Fitting an antibody to the charged strands of a BolA family protein

Charged side chains give up water at a cost, so a binder that covers them must offer something in return. This site on a BolA family transcriptional regulator from Bradyrhizobium posed that problem, with glutamates and a lysine on its strands, flanked by a proline-containing loop and a helix. All structures and outcomes here were computed, and none was measured in an assay.

Target sequence: MSRSPVSKDELERIALQEIRSFPGTERVVSIEVEFGPDPRPGTSDWKLHVVAQEGCDLARIQYAAKTTSDRLKRRYEILLN

Starting antibody Fv: VH: QVQLQESGPGLVKPSETLSLTCTVSGFSVSDHNWHWVRQAPGKGLEWLGVIRSSGGTFYNTPFTSRLTISVDTSKNQFSLKLSSVTAADTAVYYCARSILSAFDHWGQGTLVTVSS VL: EIVLTQSPDFQSVTPKEKVTITCRASQSISDDLHWYQQKPDQSPKLLIKHAKTLESGIPSRFSGSGSGTDFTLTINSLEAEDAATYYCQQGVLYASTFGQGTKLEIK

Predicted starting complex, target first:
């Protein structure tokens, strides 16, 4: 199955929307995607960084971020350059 | 090849501001996440904060009122300012790059002593 | 804040023996756990990233294992040059923390 192409900025917006759909993620502000040191087209060598306000529920945010990351790596191919 | 080099005064008086600069070679300072880490004599490593490629900063909780990390893209540098220092701020200060949260490149470290 | 607790704080070891150092996180950090070696008067050096991945240029006698809250650094056949202090580190979300360190000395 082919994955849909997206930009880094698009993936960050998608990730934020999906993470906010989980319980306990109300204090999440933004998401940043970081690539590994030598990214290739179609790479899964990237991570989501979650920016959240003080008083956030770390355990629930970690669960949402992990679940979302796994789903996005299966559905999307990140465009480089 | 990526290289990081700390610079700044080695001696700072109590109540003054500690100011350090990390000069980056091999990569644009705008492309990565950059950190400051310190180590008091005989003690462990203490993370101070990050400036992310997006320009966003995040500081370790004890330092949020005293710490500023900034970038100067024209000089390919990032900097630390720590205000109102005391003897407890005496340490070796390191700058570092992270990739996927791992610190893969470190500066050589610079000792800053806070003393009258 | 995520606290990393290393064990032991100090270990005196015989060359060629297997050494195990542990790091326990106060909450799950998946595989976002990295190991560093620091020799006296030197900068830390990345050994293992993401719990298990050996950094380029690091001898194969070093290995890492674990996920979630319990992580282990193993040195399979200790060499004299491995005398150093070892740190674990995590960077989940936007705050990085280090373990308190484990000092290895040669008997």
């Amino acid at each position: 199955m082919s994955r849909s192409p997206v930009s880094k900025d698009e993936l960050e917006r998608i990730a934020l929307q999906e993470i906010r759909s989980f319980p306990g993620t109300e204090r999440v502000v933004s998401i940043e995607v970081e690539f590994g040191p030598d990214p290739r087209p179609g790479t899964s060598d990237w991570k989501l960084h979650v920016v959240a306000q003080e008083g956030c529920d770390l355990a629930r945010i970690q669960y949402a971020a992990k679940t979302t990351s796994d789903r996005l790596k299966r559905r999307y191919e990140i465009l480089l350059n | 090849q990526v290289q990081l080099q700390e610079s700044g005064p080695g001696l700072v008086k109590p109540s003054e501001t500690l100011s350090l600069t990390c000069t980056v070679s091999g990569f644009s300072v705008s492309d990565h996440n950059w950190h400051w880490v310190r180590q008091a004599p005989g003690k462990g490593l203490e993370w101070l904060g990050v400036i992310r490629s997006s320009g966003g900063t995040f500081y370790n909780t004890p330092f949020t009122s005293r710490l500023t990390i900034s970038v100067d893209t024209s000089k390919n540098q990032f900097s630390l300012k720590l205000s109102s220092v005391t003897a407890a701020d005496t340490a070796v200060y390191y700058c570092a790059r992270s990739i996927l949260s791992a610190f893969d490149h470190w500066g050589q470290g610079t000792l800053v002593t806070v003393s009258s | 804040e995520i606290v990393l607790t290393q064990s032991p704080d100090f270990q005196s070891v015989t060359p060629k023996e297997k050494v195990t150092i542990t790091c326990r996180a106060s909450q799950s950090i998946s595989d976002d756990l990295h190991w560093y070696q620091q020799k006296p008067d030197q900068s830390p050096k990345l050994l293992i990233k993401h719990a298990k991945t050996l950094e380029s240029g690091i001898p194969s006698r070093f290995s890492g294992s674990g996920s979630g809250t319990d992580f282990t650094l193993t040195i399979n056949s200790l060499e004299a040059e491995d005398a150093a202090t070892y740190y674990c580190q995590q960077g989940v979300l936007y705050a990085s923390t280090f373990g308190q360190g484990t000092k290895l000395e040669i008997k």

Numbering is sequential along each chain, and residues without a VH or VL label belong to the target. Initially, VH R52 and VH S54 engaged E32, VH N33 hydrogen-bonded to E34, and CDR-H3 lay along E34 to P37. CDR-L3 rested against V50, V51, L58 and Q62. Each step modified the working design, the best found up to then, and was judged against it.

In step 1, H to N at VH position 32 and G to S at VL position 91 rendered the binder neither more nor less potent in the prediction. Neither position held a steady target contact before or after. Although VH F58 gained packing against V51, the changes were not kept.

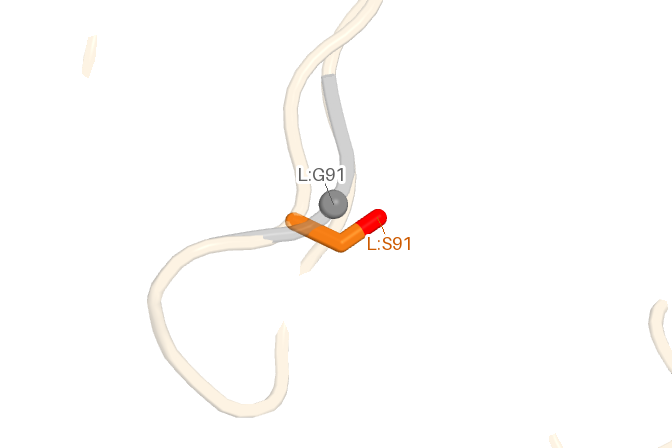
G to S at VL position 91, with no target residue near enough to draw; close-ups show old side chains in gray, new ones in orange and target residues in blue. Each close-up shows one of several predicted models, with close polar atoms joined by dashes; the description keeps to bonds found in a majority of the models.

In step 2, N to Y at VH position 33 and S to K at VH position 98 were predicted to reduce affinity. The asparagine had hydrogen-bonded to E34, which the serine only grazed. The variant could not be placed reliably, leaving the cause unclear.

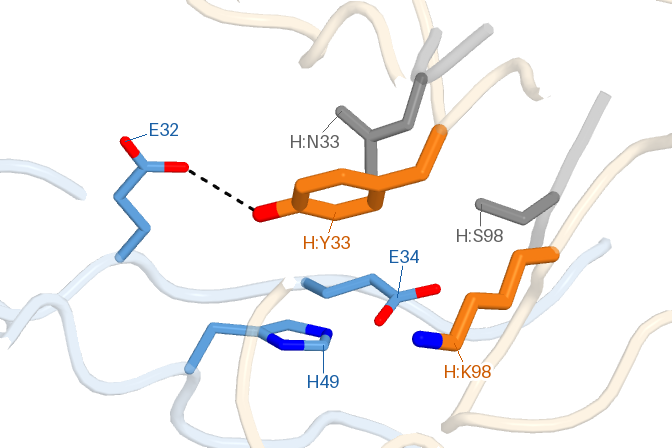
N to Y at VH position 33 and S to K at VH position 98, with E32, E34 and H49.

For step 3, L to D at VH position 100 and Y to S at VL position 94, the computed effect on binding was strongly favorable, and both entered the working design. The leucine had packed against E34, F35, G36 and W46; aspartate kept its backbone hydrogen bond to E34 and formed a salt bridge with K47. VL S94 replaced the tyrosine's packing on V50 and V51 with a hydrogen bond to H49. The pose shifted, and VH R52 gained a salt bridge to E34. Better charge pairing probably contributed.

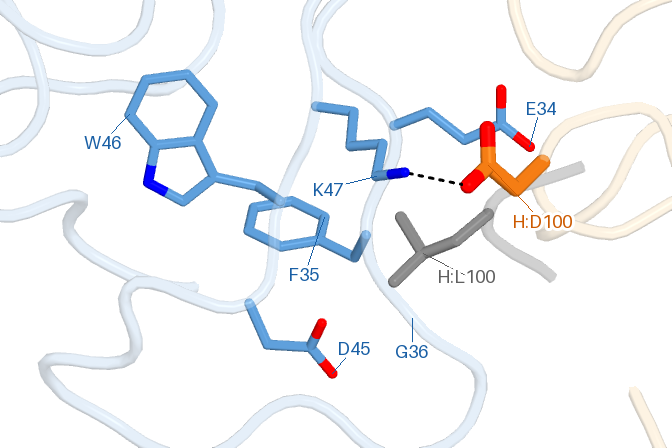
L to D at VH position 100, with E34, F35, W46 and K47.

In step 4, R to Q at VH position 52 and S to T at VL position 28 rendered the modelled binder far less potent. The arginine had paired with E32 and E34, whereas the serine only brushed the helix. No reliable pose emerged, but neutral glutamine cannot form those salt bridges, a likely cost.

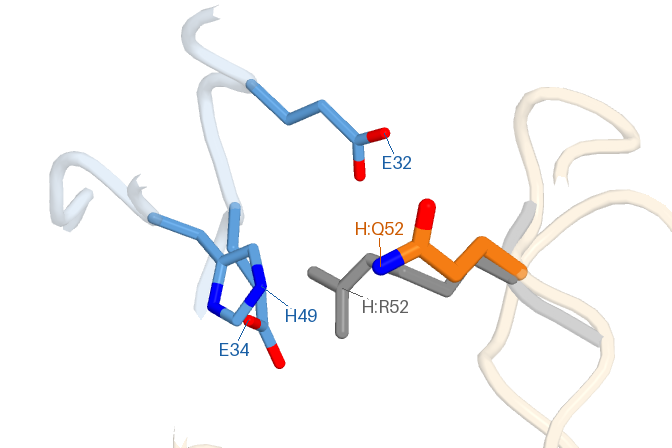
R to Q at VH position 52, laid onto the earlier pose, with E32, E34 and H49.

In step 5, S to E at VH position 98 and S to T at VL position 30 were predicted to lower affinity. Both serines had made little contact. The threonine hydrogen-bonded to Q62, but the glutamate sat close to E34, and VH D100 lost its backbone bond there. Repulsion between the acids plausibly outweighed the gain.

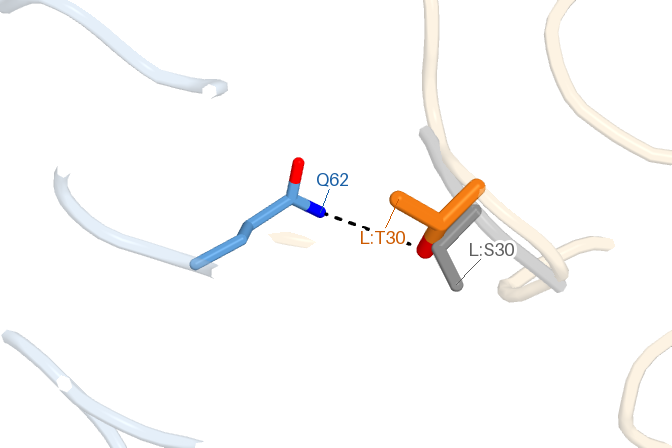
S to T at VL position 30, with Q62.

For step 6, S to H at VH position 98 and L to H at VL position 93, the computed effect was strongly unfavorable. The leucine had rested on L58, a nonpolar partner that may suit histidine poorly, but there was no dependable pose to confirm this.

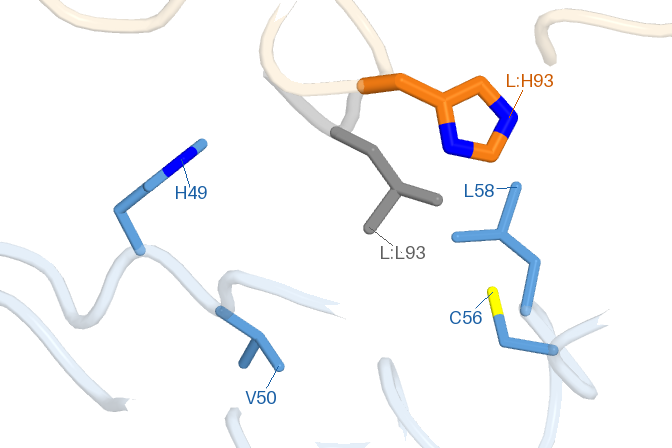
L to H at VL position 93, with H49, V50, C56 and L58.

In step 7, N to F at VH position 33 and S to L at VL position 30 rendered the binder more potent in the prediction, and both were kept. Phenylalanine traded a hydrogen bond to E34 for packing across E32, E34 and H49. Leucine settled against L58 and Q62, where serine had scarcely reached. VH S53 gained hydrogen bonds to E32, while VH R52 lost its bridge to E34 and VL S94 its bond to H49. Broader packing apparently helped to offset these losses.

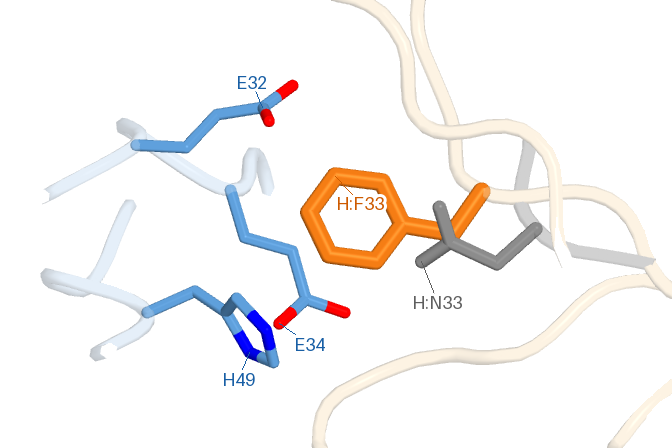
N to F at VH position 33, with E32, E34 and H49.

In step 8, S to K at VH position 53 and S to I at VL position 94 were predicted to reduce affinity sharply. Lysine lost the serine's hydrogen bonds to E32 and found no steady partner, despite its complementary charge. Isoleucine packed against V51, but VH S54 lost a backbone bond to E32, suggesting a loosened hold on that acid.

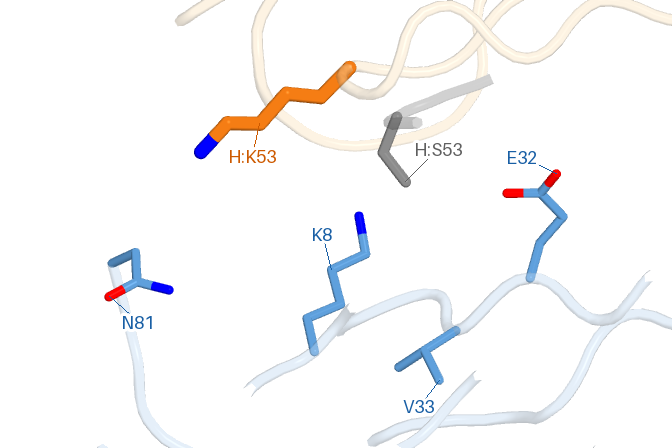
S to K at VH position 53, with K8, E32, V33 and N81.

For step 9, D to Y at VH position 31 and S to W at VH position 98, the computed effect was favorable, and both were carried forward. Tyrosine extended the aspartate's contact with P39 to F35 and L80, a nonpolar patch suited to a ring. Tryptophan, which combines a broad face with an NH donor, packed against and hydrogen-bonded to E34. VH H32 also gained a bond to the G36 backbone, though VH S53 lost its backbone bond to E32.

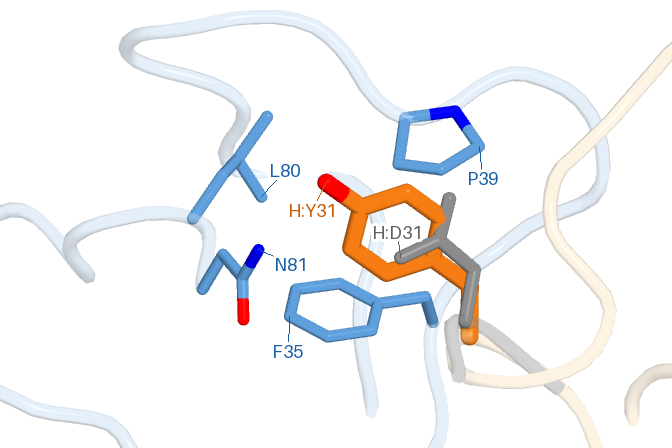
D to Y at VH position 31, with F35, P39, L80 and N81.

In step 10, S to F at VH position 101 and S to T at VL position 94 rendered the modelled binder less potent. Both positions stayed at the fringe of contact. VH H32 left P39 while contacts with E32 returned, so the structure offered no clear explanation.

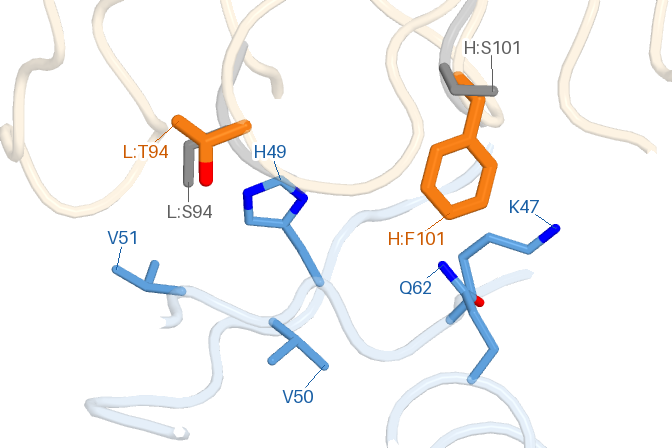
S to F at VH position 101 and S to T at VL position 94, with K47, H49 and V51.

In step 11, D to L at VH position 100 and V to D at VL position 92 were predicted to weaken affinity greatly. Leucine retained the backbone bond to E34 but forfeited the salt bridge to K47. The new aspartate hydrogen-bonded to Q62 yet put a charge against L58, where valine had been. Either mismatch could have contributed.

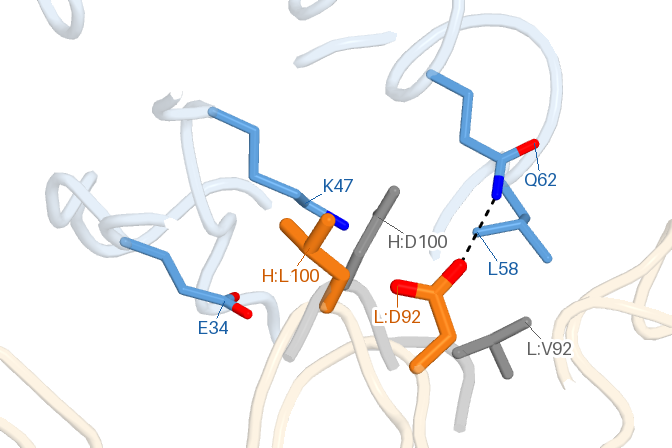
D to L at VH position 100 and V to D at VL position 92, with E34, K47, L58 and Q62.

For step 12, F to N at VH position 33 and R to W at VH position 97, the computed effect was strongly unfavorable. Asparagine gave up the ring's packing on E34 and H49. Tryptophan lay against G36 and P37 without the arginine's hydrogen bond to the P37 backbone. VH H32 and VH W98 also lost contacts, suggesting that these neighbors depended on one another.

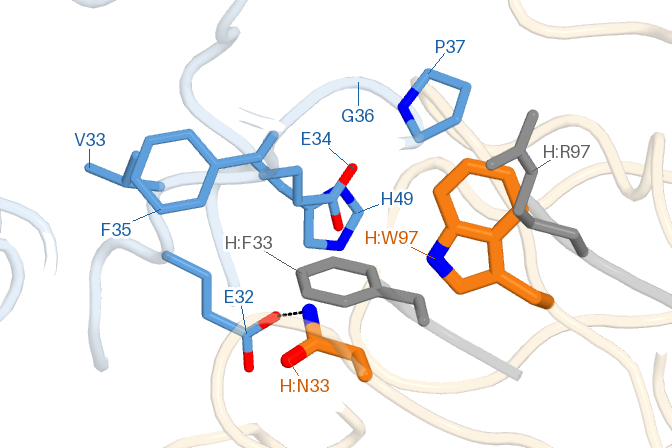
F to N at VH position 33 and R to W at VH position 97, with E34, G36, P37 and H49.

In step 13, I to Y at VH position 99 and I to L at VL position 29 rendered the binder less potent in the prediction. Tyrosine reached E34, F35 and K47 and hydrogen-bonded to D45, but abandoned P37, and VH H32 lost its hold on G36 and P39. The VL change removed only a faint touch on L58. The proline loop may have mattered more than the added contacts.

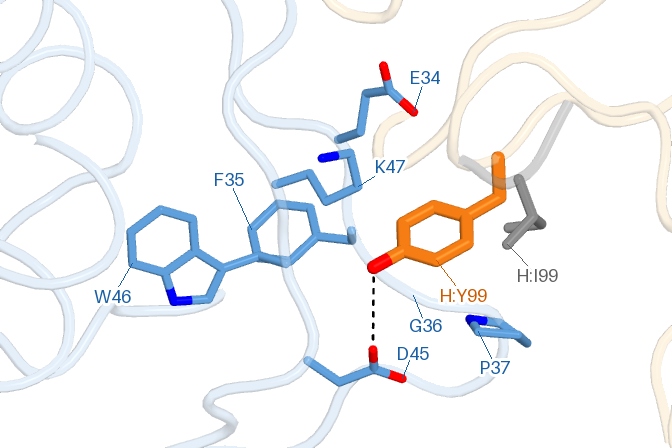
I to Y at VH position 99, with E34 to P37 and D45 to K47.

In step 14, Y to E at VH position 31 and D to P at VH position 100 were predicted to reduce affinity steeply. Glutamate made no lasting contact with the tyrosine's nonpolar patch. Proline packed against E34, F35 and K47 but lost both the backbone bond and the salt bridge. Both changes probably hurt.

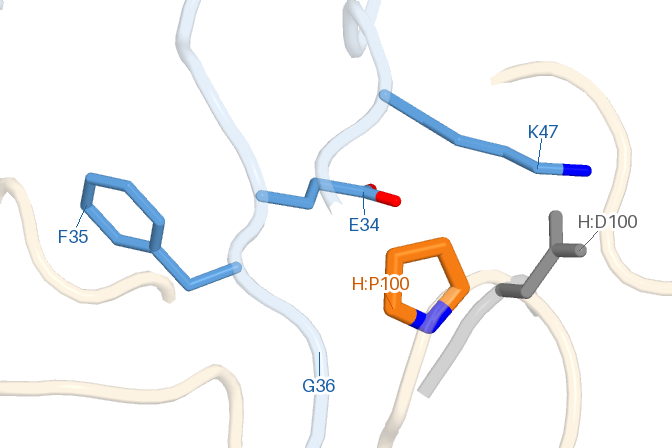
D to P at VH position 100, with E34, F35, G36 and K47.

For step 15, Y to D at VH position 31 and S to Y at VL position 94, the computed effect was unfavorable. Aspartate kept P39 but lost F35 and L80. The VL tyrosine packed against V51 and A52 and bonded to the A52 backbone, apparently without compensating.

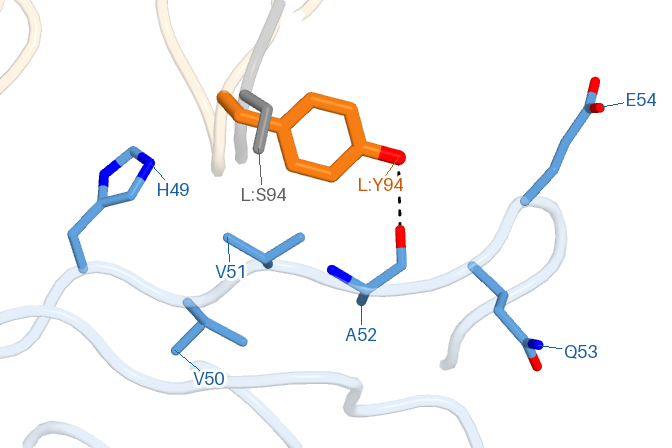
S to Y at VL position 94, with H49 to E54.

In step 16, R to L at VH position 97 and S to F at VL position 94 rendered the modelled binder far less potent. Leucine lost the arginine's grip on P37, and phenylalanine merely skimmed V51. VH H32 and VH W98 shed the same contacts as in step 12, supporting an organizing role for the arginine.

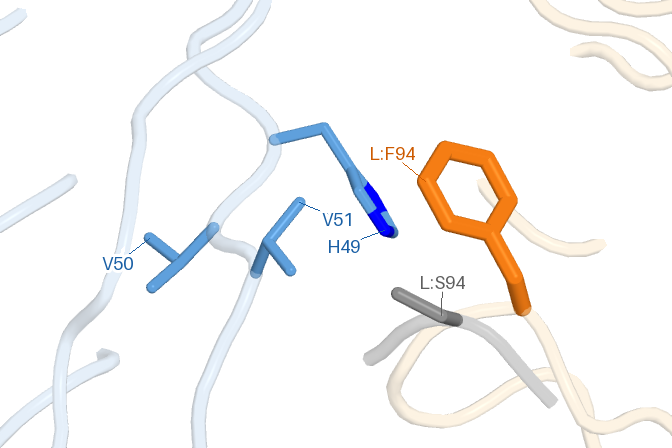
S to F at VL position 94, with H49, V50 and V51.

In step 17, Y to V at VH position 31 and F to K at VH position 33 were predicted to reduce affinity. Valine reached only F35. Lysine formed salt bridges with E32 and E34 but left H49, and VH S54 lost its bond to E32. The new charge pairs seemingly could not repay the lost aromatic packing.

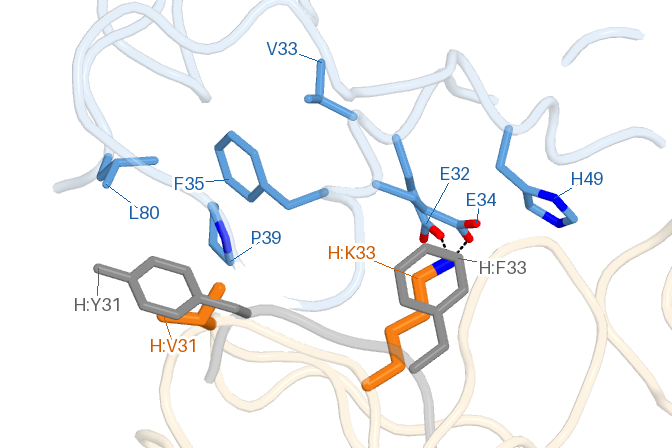
Y to V at VH position 31 and F to K at VH position 33, with E32, E34, F35, P39, H49 and L80.

The best design was therefore that of step 9, predicted to bind far better than the start. It had acquired VH Y31, VH F33, VH W98, VH D100, VL L30 and VL S94.

Final design: VH: QVQLQESGPGLVKPSETLSLTCTVSGFSVSYHFWHWVRQAPGKGLEWLGVIRSSGGTFYNTPFTSRLTISVDTSKNQFSLKLSSVTAADTAVYYCARWIDSAFDHWGQGTLVTVSS VL: EIVLTQSPDFQSVTPKEKVTITCRASQSILDDLHWYQQKPDQSPKLLIKHAKTLESGIPSRFSGSGSGTDFTLTINSLEAEDAATYYCQQGVLSASTFGQGTKLEIK

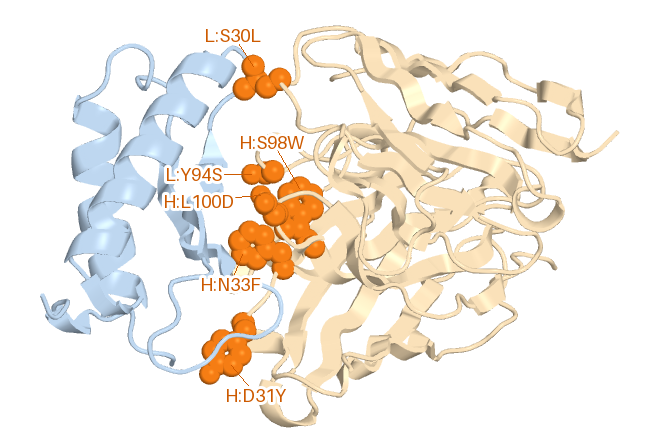
The final complex, with the target pale blue, the binder pale orange and side chains that differ from the start as orange spheres.

Because changes came in pairs, individual preferences remained inferences. The predictions favored aromatic side chains on VH: Y31 over the target's F35, P39 and L80, VH F33 across E34 and H49, and VH W98 on E34. They favored charge at particular places, with VH D100 facing K47, VH R52 facing E32 and VH R97 bonding to the P37 backbone, while VH H32 and VH I99 held the same loop. On the helix they favored the aliphatic VL L30, VL V92 and VL L93. They disfavored designs that set an acid at VH position 98, enlarged VL S94, or traded established ring packing and loop contacts for new polar bonds.